The target is the bacterial large ribosomal subunit protein uL30.

Target sequence: MAKMAKTFVVTLKRSTIKCTQDQKDAVRVLGLKKIRQTVEVKDSAAARGNIMKVQHLIDVEVKG

Starting nanobody, numbered sequentially along the chain: QVQLVESGGGLVQAGGSLTLSCVASGRTSLILSPGWFRQAPGKEREFVAAIRVLGGRTNYADSVKGRFTISRDDAKNTVYLQMNSLKPEETAVYYCAASRRQRVRLRPEDVNYWGQGTQVTVSS

Computed backbone of the complex, before any changes:
């Protein structure tokens, strides 16, 4: 199932305070700074990797 | 936009096994959380299992943990539910479900696409 060229809508739902540095970095790279902030992220291997690291903190929806 | 078609339902004796299949067609790239719900006569539709497209993590209702296994075949756009050690109280219509959202816990209100359902009957 090819997922290239789609956009994910990512919302930060929980604080990063108790997270590892790698998880904090993943949230930052996704562009999320505040709880309840939403960003659009283009589908890529890097984006998927960061999303998977912090799945417990975020909601993800396919824009389409 | 997305069509879901279940198959594999039927009559099975208690303690038996059954595999349900759900084939997705249309704009399947919209799906992040395919899964299964079920509804027994006179009861509310309840969550059974889901699998996340991103990362592959699975979630199960407590009542089926250890007996049911959800899996995906991306090449075939198919989601499977392997049901082992079936009990009579698991008699229900089983629905394939798919959500455009990936969250910790999938609820009926999160579901964007439903299949027509397949009957599973577990006899004593």
């Amino acid at each position: 199932m090819a997922k290239m060229a789609k956009t994910f809508v990512v919302t930060l739902k929980r604080s990063t305070i108790k997270c590892t540095q790698d998880q904090k970095d993943a949230v930052r790279v996704l562009g999320l700074k505040k709880i309840r902030q939403t960003v659009e992220v283009k589908d890529s291997a890097a984006a998927r990797g960061n999303i998977m690291k912090v799945q417990h903190l975020i909601d993800v929806e396919v824009k389409g | 936009q997305v069509q879901l078609v279940e198959s594999g339902g039927g009559l099975v004796q208690a303690g038996g096994s059954l595999t349900l299949s759900c084939v997705a067609s249309g704009r399947t790239s919209l799906i992040l959380s395919p899964g299964w719900f079920r509804q027994a006569p006179g009861k509310e539709r309840e969550f059974v299992a889901a699998i996340r497209v991103l990362g592959g993590r699975t979630n199960y209702a407590d009542s089926v943990k250890g007996r049911f296994t959800i899996s995906r075949d991306d090449a075939k756009n198919t989601v499977y539910l392997q049901m082992n050690s079936l009990k009579p109280e698991e008699t229900a219509v089983y629905y394939c479900a798919a959500s455009r959202r990936q969250r910790v816990r999938l609820r009926p209100e999160d579901v964007n696409y439903w299949g027509q359902g397949t009957q599973v009957t577990v006899s004593s």

All structures and outcomes here come from computation, and none has been measured in an experiment.

If Arg52 to Lys is introduced in the binder's CDR2, the predicted verdict for binding is essentially no change. The arginine hydrogen-bonds to the target's Gln55, whereas the lysine keeps the positive charge but only grazes that residue. This particular bond seems to be worth little, and the starting sequence remains the working design.

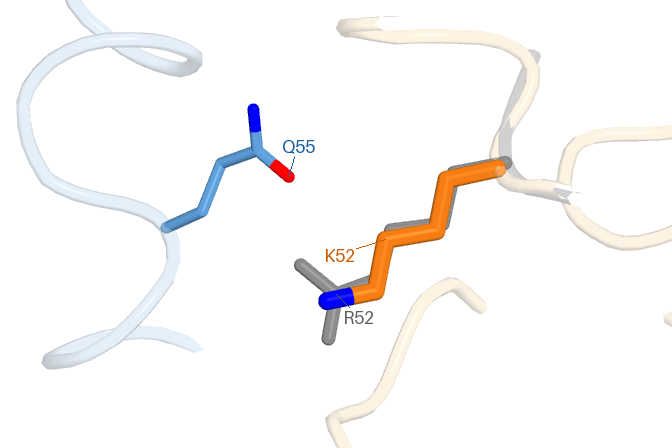
Arg52 to Lys beside the target's Gln55, with the old side chain in gray, the new one in orange and target residues in blue. Dashes in these pictures mark polar contacts in a single prediction; only those that persist from model to model count as bonds in the text.

With Leu54 to Phe installed in CDR2, the nanobody is predicted to be a superior binder. Leucine rests against the target's Phe8, on a strand, and Arg48, on a helix, while making a backbone hydrogen bond to Gln55. Phenylalanine keeps all of this and also reaches the helical Ile51 and Met52. Covering more of this largely hydrophobic patch probably explains the gain, and Phe54 enters the working design.

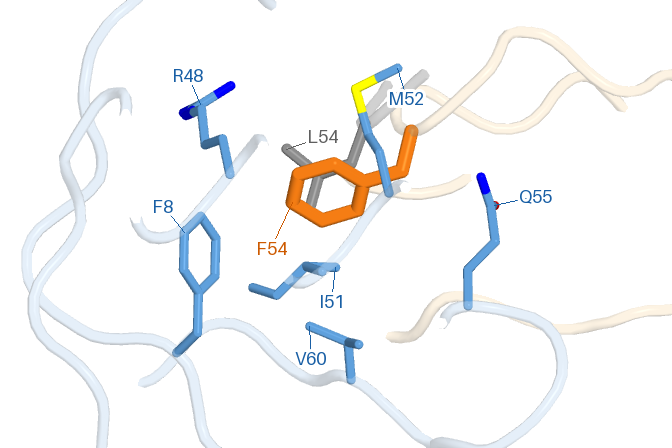
Leu54 to Phe among the target's Phe8, Arg48, Ile51, Met52, Gln55 and Val60.

Asn112 to Asp, in CDR3, is predicted to reduce affinity. Neither side chain makes a lasting contact with the target, but the mutant loses the salt bridge between the binder's Arg103 and the target's Asp59. The added negative charge may act indirectly, by disturbing this arginine-rich loop. Asn112 stays.

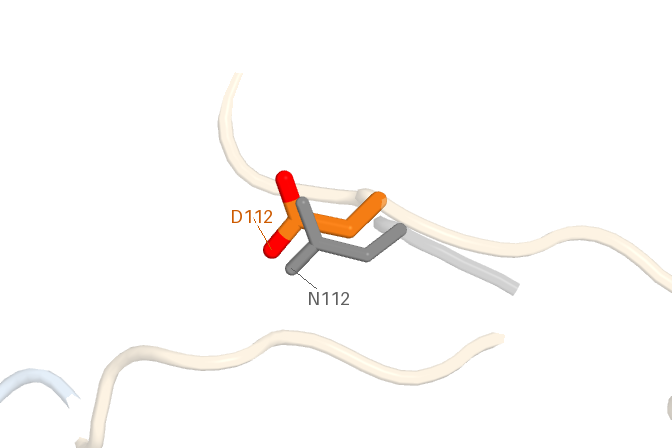
Asn112 to Asp, with no target residue near enough to be drawn.

If Gln102 to Asn is introduced in CDR3, binding is expected to stay about the same. Both amides hydrogen-bond to the target's Gln55, and both residues pair their backbone with that of Val60. Shortening the side chain by a methylene leaves these interactions intact, and the working design keeps Gln102.

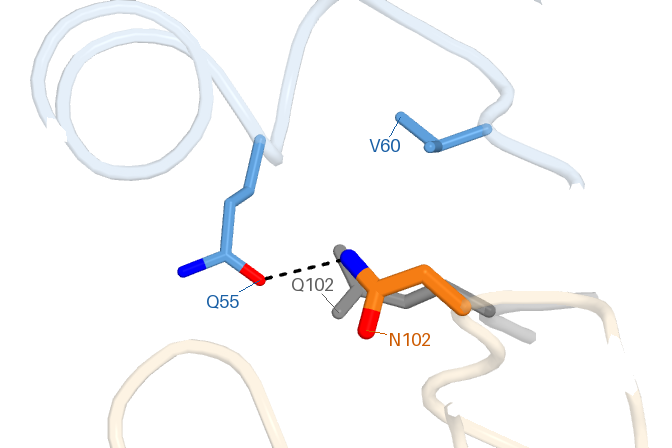
Gln102 to Asn beside the target's Gln55 and Val60.

With Leu30 to Arg installed in CDR1, the model gives an inferior binder. Leucine lightly brushes the target's Val62 and Gly64, while arginine donates a hydrogen bond to the Gly64 backbone. A new bond is not necessarily a net gain: bringing a charged group out of water beside a valine may cost more than the bond repays. The mutation is dropped.

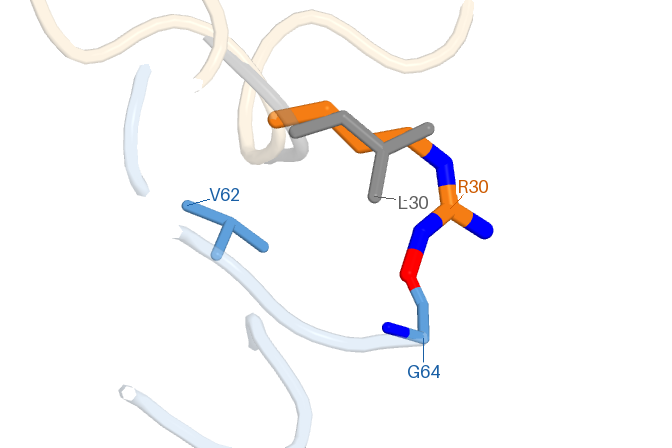
Leu30 to Arg near the target's Val62 and Gly64.

Phe54 to Ile, in CDR2, is computed to be roughly affinity-neutral. Isoleucine gives up the target's Met52 but still meets Phe8, Arg48 and Ile51 and keeps the backbone bond to Gln55. Elsewhere, the binder's Ala24 gains contact with the target's Met1, and its Leu32 with Phe8, which may compensate. An aromatic ring thus appears optional if the side chain is hydrophobic and fits well. Phe54 is retained.

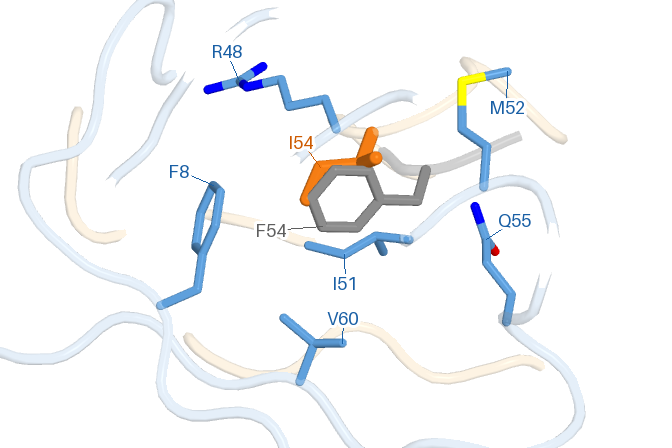
Phe54 to Ile among the target's Phe8, Arg48, Ile51, Met52, Gln55 and Val60.

If Arg101 to Asn is introduced in CDR3, the predicted verdict is impairment. In the working design, this arginine lies against the target's Glu61 and forms a salt bridge with it. Asparagine preserves the touch but has no charge to offer, and closer packing of the binder's Arg103 against the target's Asp59 does not make up the difference. Charge pairing seems to matter along this acidic strand, so Arg101 stays.

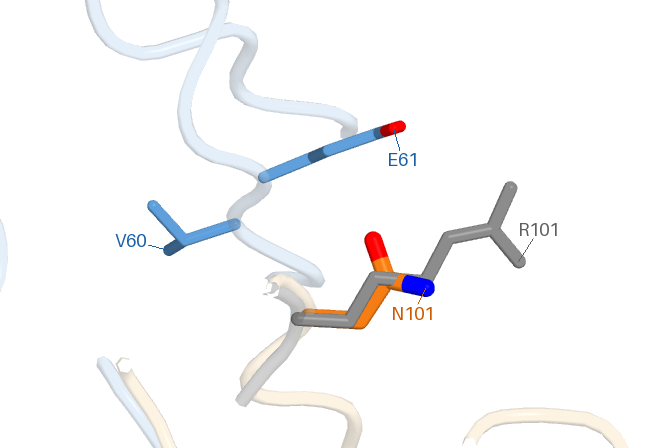
Arg101 to Asn beside the target's Val60 and Glu61.

With Gly55 to Tyr installed in CDR2, the nanobody is predicted to be a far inferior binder. The glycine only skims the target's Met52 and Gln55. Tyrosine settles against Met52, but the binder's Phe54 loses its own contact there. The ring probably crowds a spot where the loop runs close to the helix, and the loop may also need glycine's backbone freedom. Gly55 is kept.

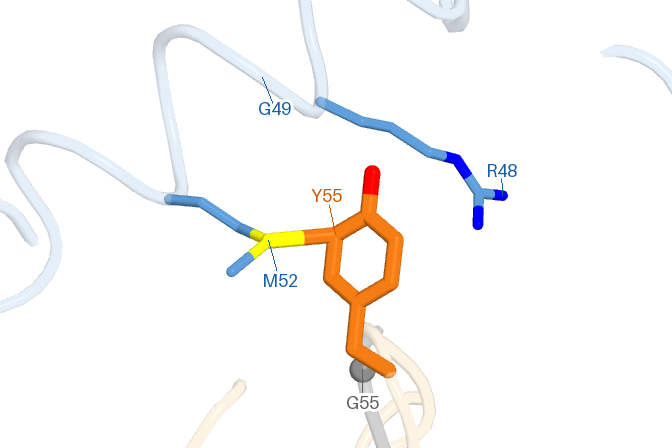
Gly55 to Tyr near the target's Arg48, Gly49 and Met52, with the old binder laid onto the new pose.

Phe54 to Gln, in CDR2, is predicted to reduce affinity sharply. Where phenylalanine nestles among the target's Phe8, Arg48, Ile51 and Met52, glutamine makes only glancing contact with Arg48, Ile51 and Gln55. The backbone bond to Gln55 disappears, as does the hydrogen bond from the binder's Gln102 to the same residue. A polar amide seems a poor match for this greasy patch, and Phe54 remains.

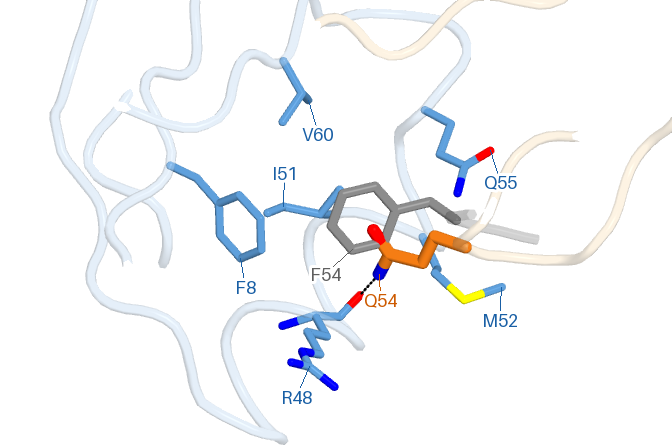
Phe54 to Gln among the target's Phe8, Arg48, Ile51, Met52, Gln55 and Val60.

If Leu32 to Phe is introduced in CDR1, binding is expected to suffer severely. Leucine sits against the target's strand at Val60, Glu61 and Val62. The mutant cannot be placed reliably on the target, so its contacts are unknown. The rigid, larger ring may simply not fit the space that leucine occupies. The working design keeps Leu32.

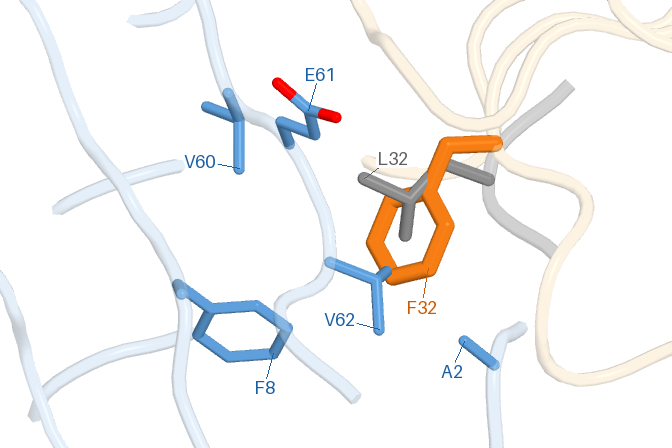
Leu32 to Phe with the target's Ala2, Phe8, Val60, Glu61 and Val62.

With Gln102 to Leu installed in CDR3, the model gives a superior binder. Leucine gives up the hydrogen bond to the target's Gln55, but keeps the backbone pairing with Val60 and adds nonpolar contact with that valine. Around it, the binder's Leu32 trades Val60 for Phe8, Arg100 gains a salt bridge to Glu61, and Phe54 loses its backbone bond to Gln55. The site probably rewards a hydrophobic side chain more than an amide. Leu102 joins Phe54 in the working design.

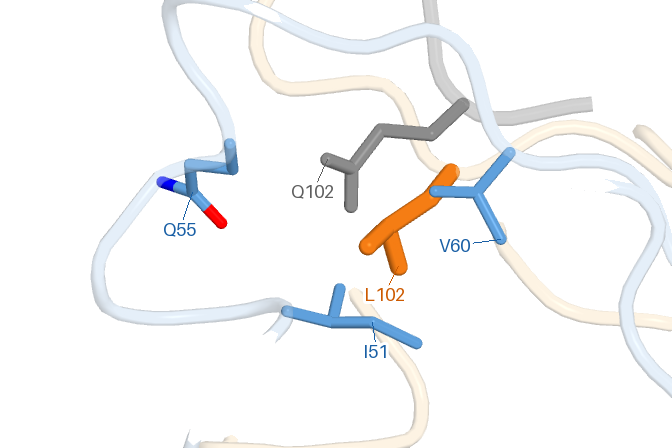
Gln102 to Leu beside the target's Ile51, Gln55 and Val60.

Ser29 to Gly, in CDR1, is computed to reduce affinity. Serine has only slight contact with the target's Lys6 and Val62 at this stage, and glycine has none that persists. So small a loss hardly explains the result, though glycine may also make the loop floppier. Ser29 stays.

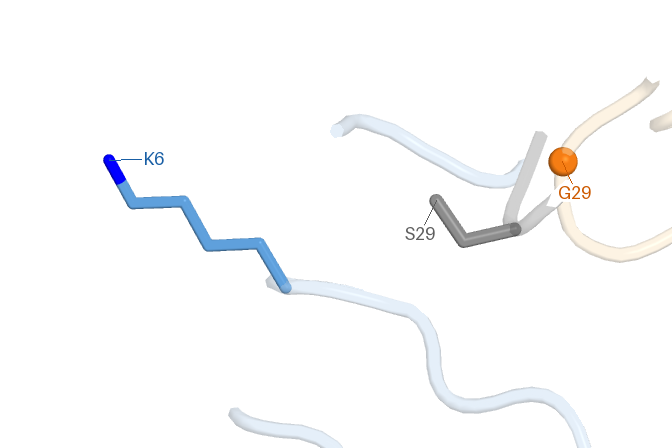
Ser29 to Gly near the target's Lys6.

If Arg100 to Lys is introduced in CDR3, the predicted verdict is little change. Lysine preserves the salt bridge to the target's Glu61, the backbone pairing with Val62 and the bond to the Gly64 backbone, losing only arginine's additional bond to the Val62 backbone. Elsewhere, the binder's Leu30 gains contact with Gly64 and its Arg52 with Gln55, while Leu32 leaves Glu61. Either long, positive side chain seems to serve, and Arg100 is retained.

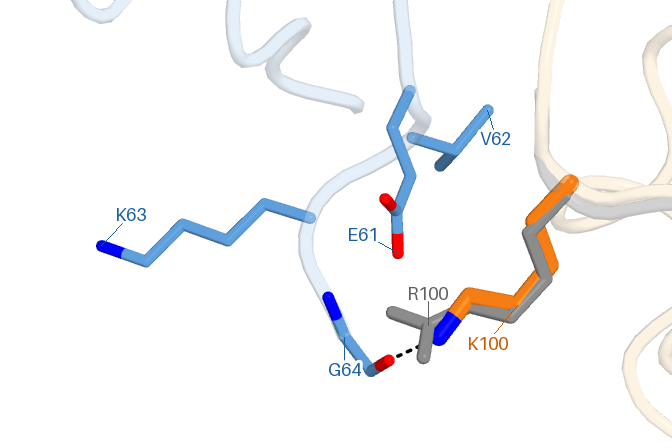
Arg100 to Lys beside the target's Glu61, Val62, Lys63 and Gly64.

With Arg52 to Leu installed in CDR2, the nanobody is predicted to be a superior binder. Leucine loses the hydrogen bond to the target's Gln55 and only brushes it and Met52. However, the binder's Arg57 now lies against Met52 and hydrogen-bonds to its backbone and to Gln55, while Arg101 loses a salt bridge to Asp59. The benefit is probably indirect: a shorter, uncharged residue may let Arg57 approach the helix, which lysine did not achieve. Leu52 is carried forward.

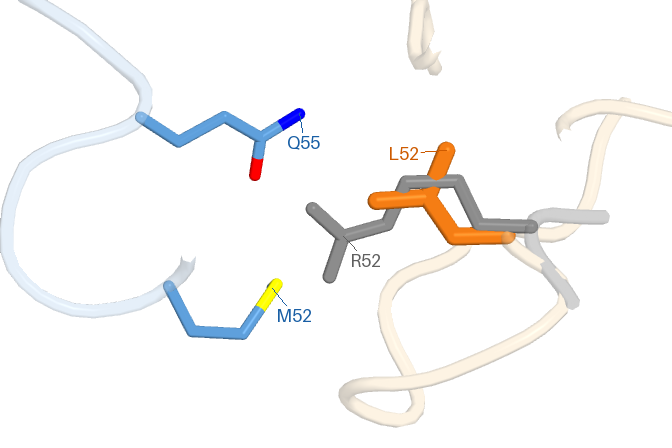
Arg52 to Leu near the target's Met52 and Gln55.

Arg57 to Leu, in CDR2, is predicted to reduce affinity. Leucine still rests on the target's Met52, but it cannot reproduce the arginine's hydrogen bonds to the Met52 backbone and Gln55. This suggests that the polar tip of Arg57 does useful work, and it supports the idea that Leu52 helps through this neighbor. Arg57 stays.

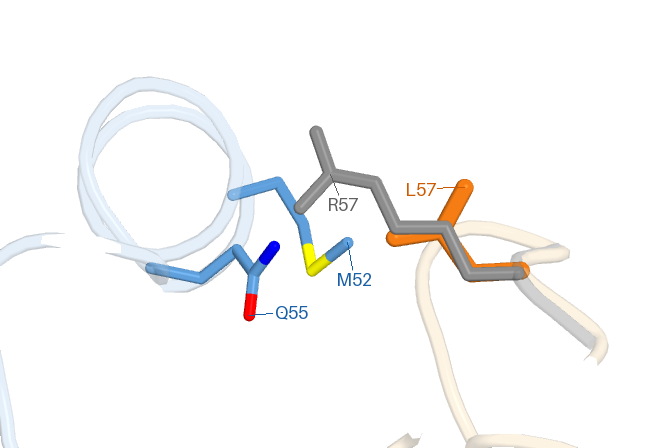
Arg57 to Leu beside the target's Met52 and Gln55.

If Pro108 to Leu is introduced in CDR3, binding is expected to be about the same. Neither residue engages the target consistently, and the loop apparently manages without proline's rigidity here. The working design is unchanged.

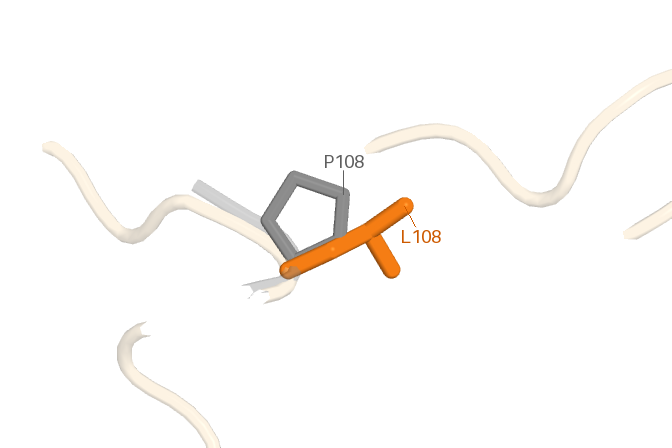
Pro108 to Leu, with no target residue close enough to be shown.

With Leu102 to Phe installed in CDR3, the model gives a roughly equivalent binder. The ring keeps leucine's contacts with the target's Gln55 and Val60, including the backbone pairing, and extends to Ile51. Meanwhile, the binder's Arg57 loses its hold on Met52, and Arg101 no longer lies against Glu61. The gains and losses may cancel, and Leu102 remains.

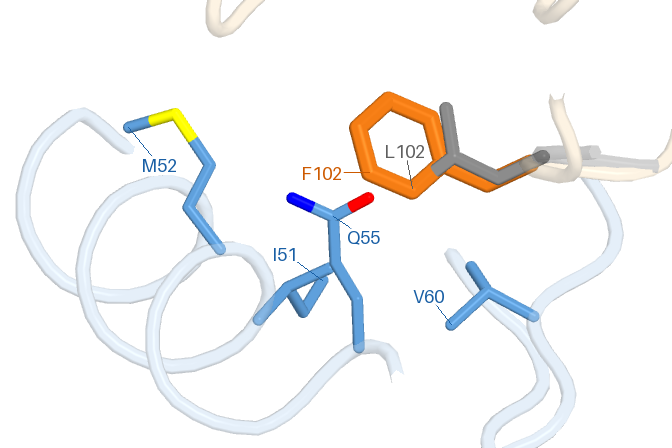
Leu102 to Phe among the target's Ile51, Met52, Gln55 and Val60.

Leu30 to Phe, in CDR1, is computed to be about affinity-neutral. Leucine by now rests against the target's Val62. Phenylalanine does the same and reaches Gly64, while the binder's Leu52 moves into contact with Met52. This edge of the interface seems to accept either hydrophobic residue without rewarding the extra bulk, so Leu30 is kept.

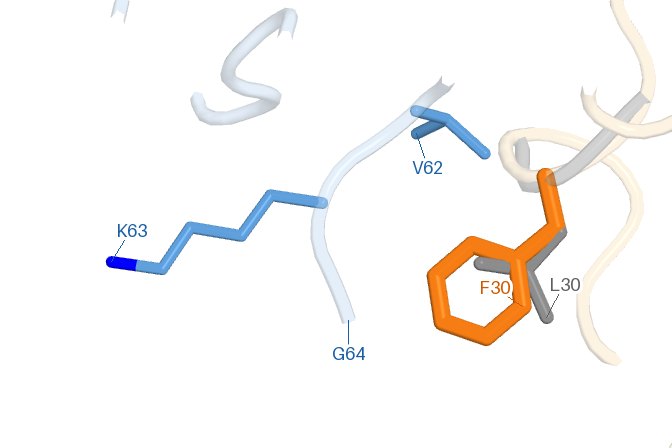
Leu30 to Phe near the target's Val62, Lys63 and Gly64.

If Arg100 to Trp is introduced in CDR3, the predicted verdict is severe impairment. Tryptophan merely grazes the target's Val60, Glu61 and Val62, forfeiting the Glu61 salt bridge, the backbone pairing with Val62 and the bonds to the Val62 and Gly64 backbones. CDR1 shifts too: the binder's Ser29 lets go of Lys6, Leu30 of Val62 and Leu32 of Phe8. New contacts from Leu32 to Val60 and Leu52 to Met52 do not compensate. Since lysine is tolerated, the site probably needs a slender, positive side chain, and Arg100 stays.

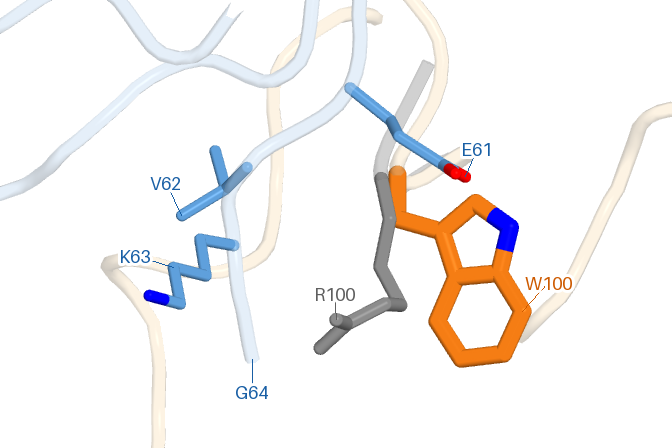
Arg100 to Trp beside the target's Glu61, Val62, Lys63 and Gly64.

The best design overall carries Arg52 to Leu, Leu54 to Phe and Gln102 to Leu. Its interface is modelled with confidence, and it is predicted to bind far better than the starting nanobody.

Final sequence: QVQLVESGGGLVQAGGSLTLSCVASGRTSLILSPGWFRQAPGKEREFVAAILVFGGRTNYADSVKGRFTISRDDAKNTVYLQMNSLKPEETAVYYCAASRRLRVRLRPEDVNYWGQGTQVTVSS

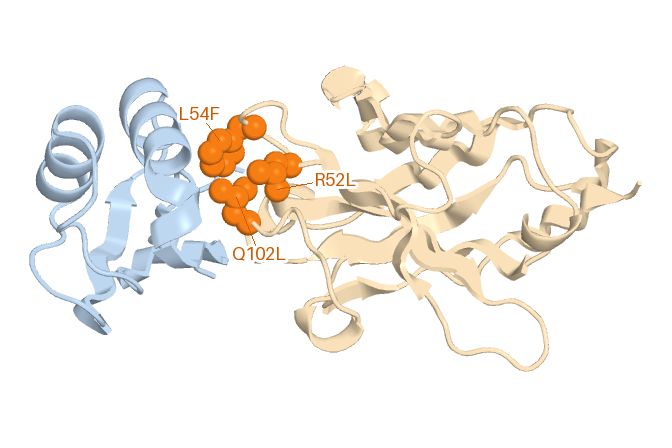
The whole final complex, with the target in pale blue, the binder in pale orange and the side chains that differ from the start as orange spheres.

The predictions favor a binder that grips both the target's Asp59 to Val62 strand and the hydrophobic patch beside it. Along the strand, binder positions 100 and 102 pair their backbones with Val62 and Val60, while positive side chains meet the acids: Arg or Lys at 100 and Arg101 for Glu61, and Arg103 for Asp59. Position 102 does best with a hydrophobic residue, Leu or Phe. On the patch formed by the target's Phe8, Arg48, Ile51 and Met52, binder position 54 favors Phe or Ile. Leu at binder position 52 appears to free Arg57 to bond with the target's Met52 and Gln55. In CDR1, the models prefer Ser29, Leu or Phe at 30, and Leu32.

The predictions argue against bulky rings at binder positions 32, 55 and 100, a polar amide at 54, and removing the arginine at 57 or 101. They also disfavor Gly at 29, Arg at 30 and Asp at 112, even though these positions touch the target lightly or not at all.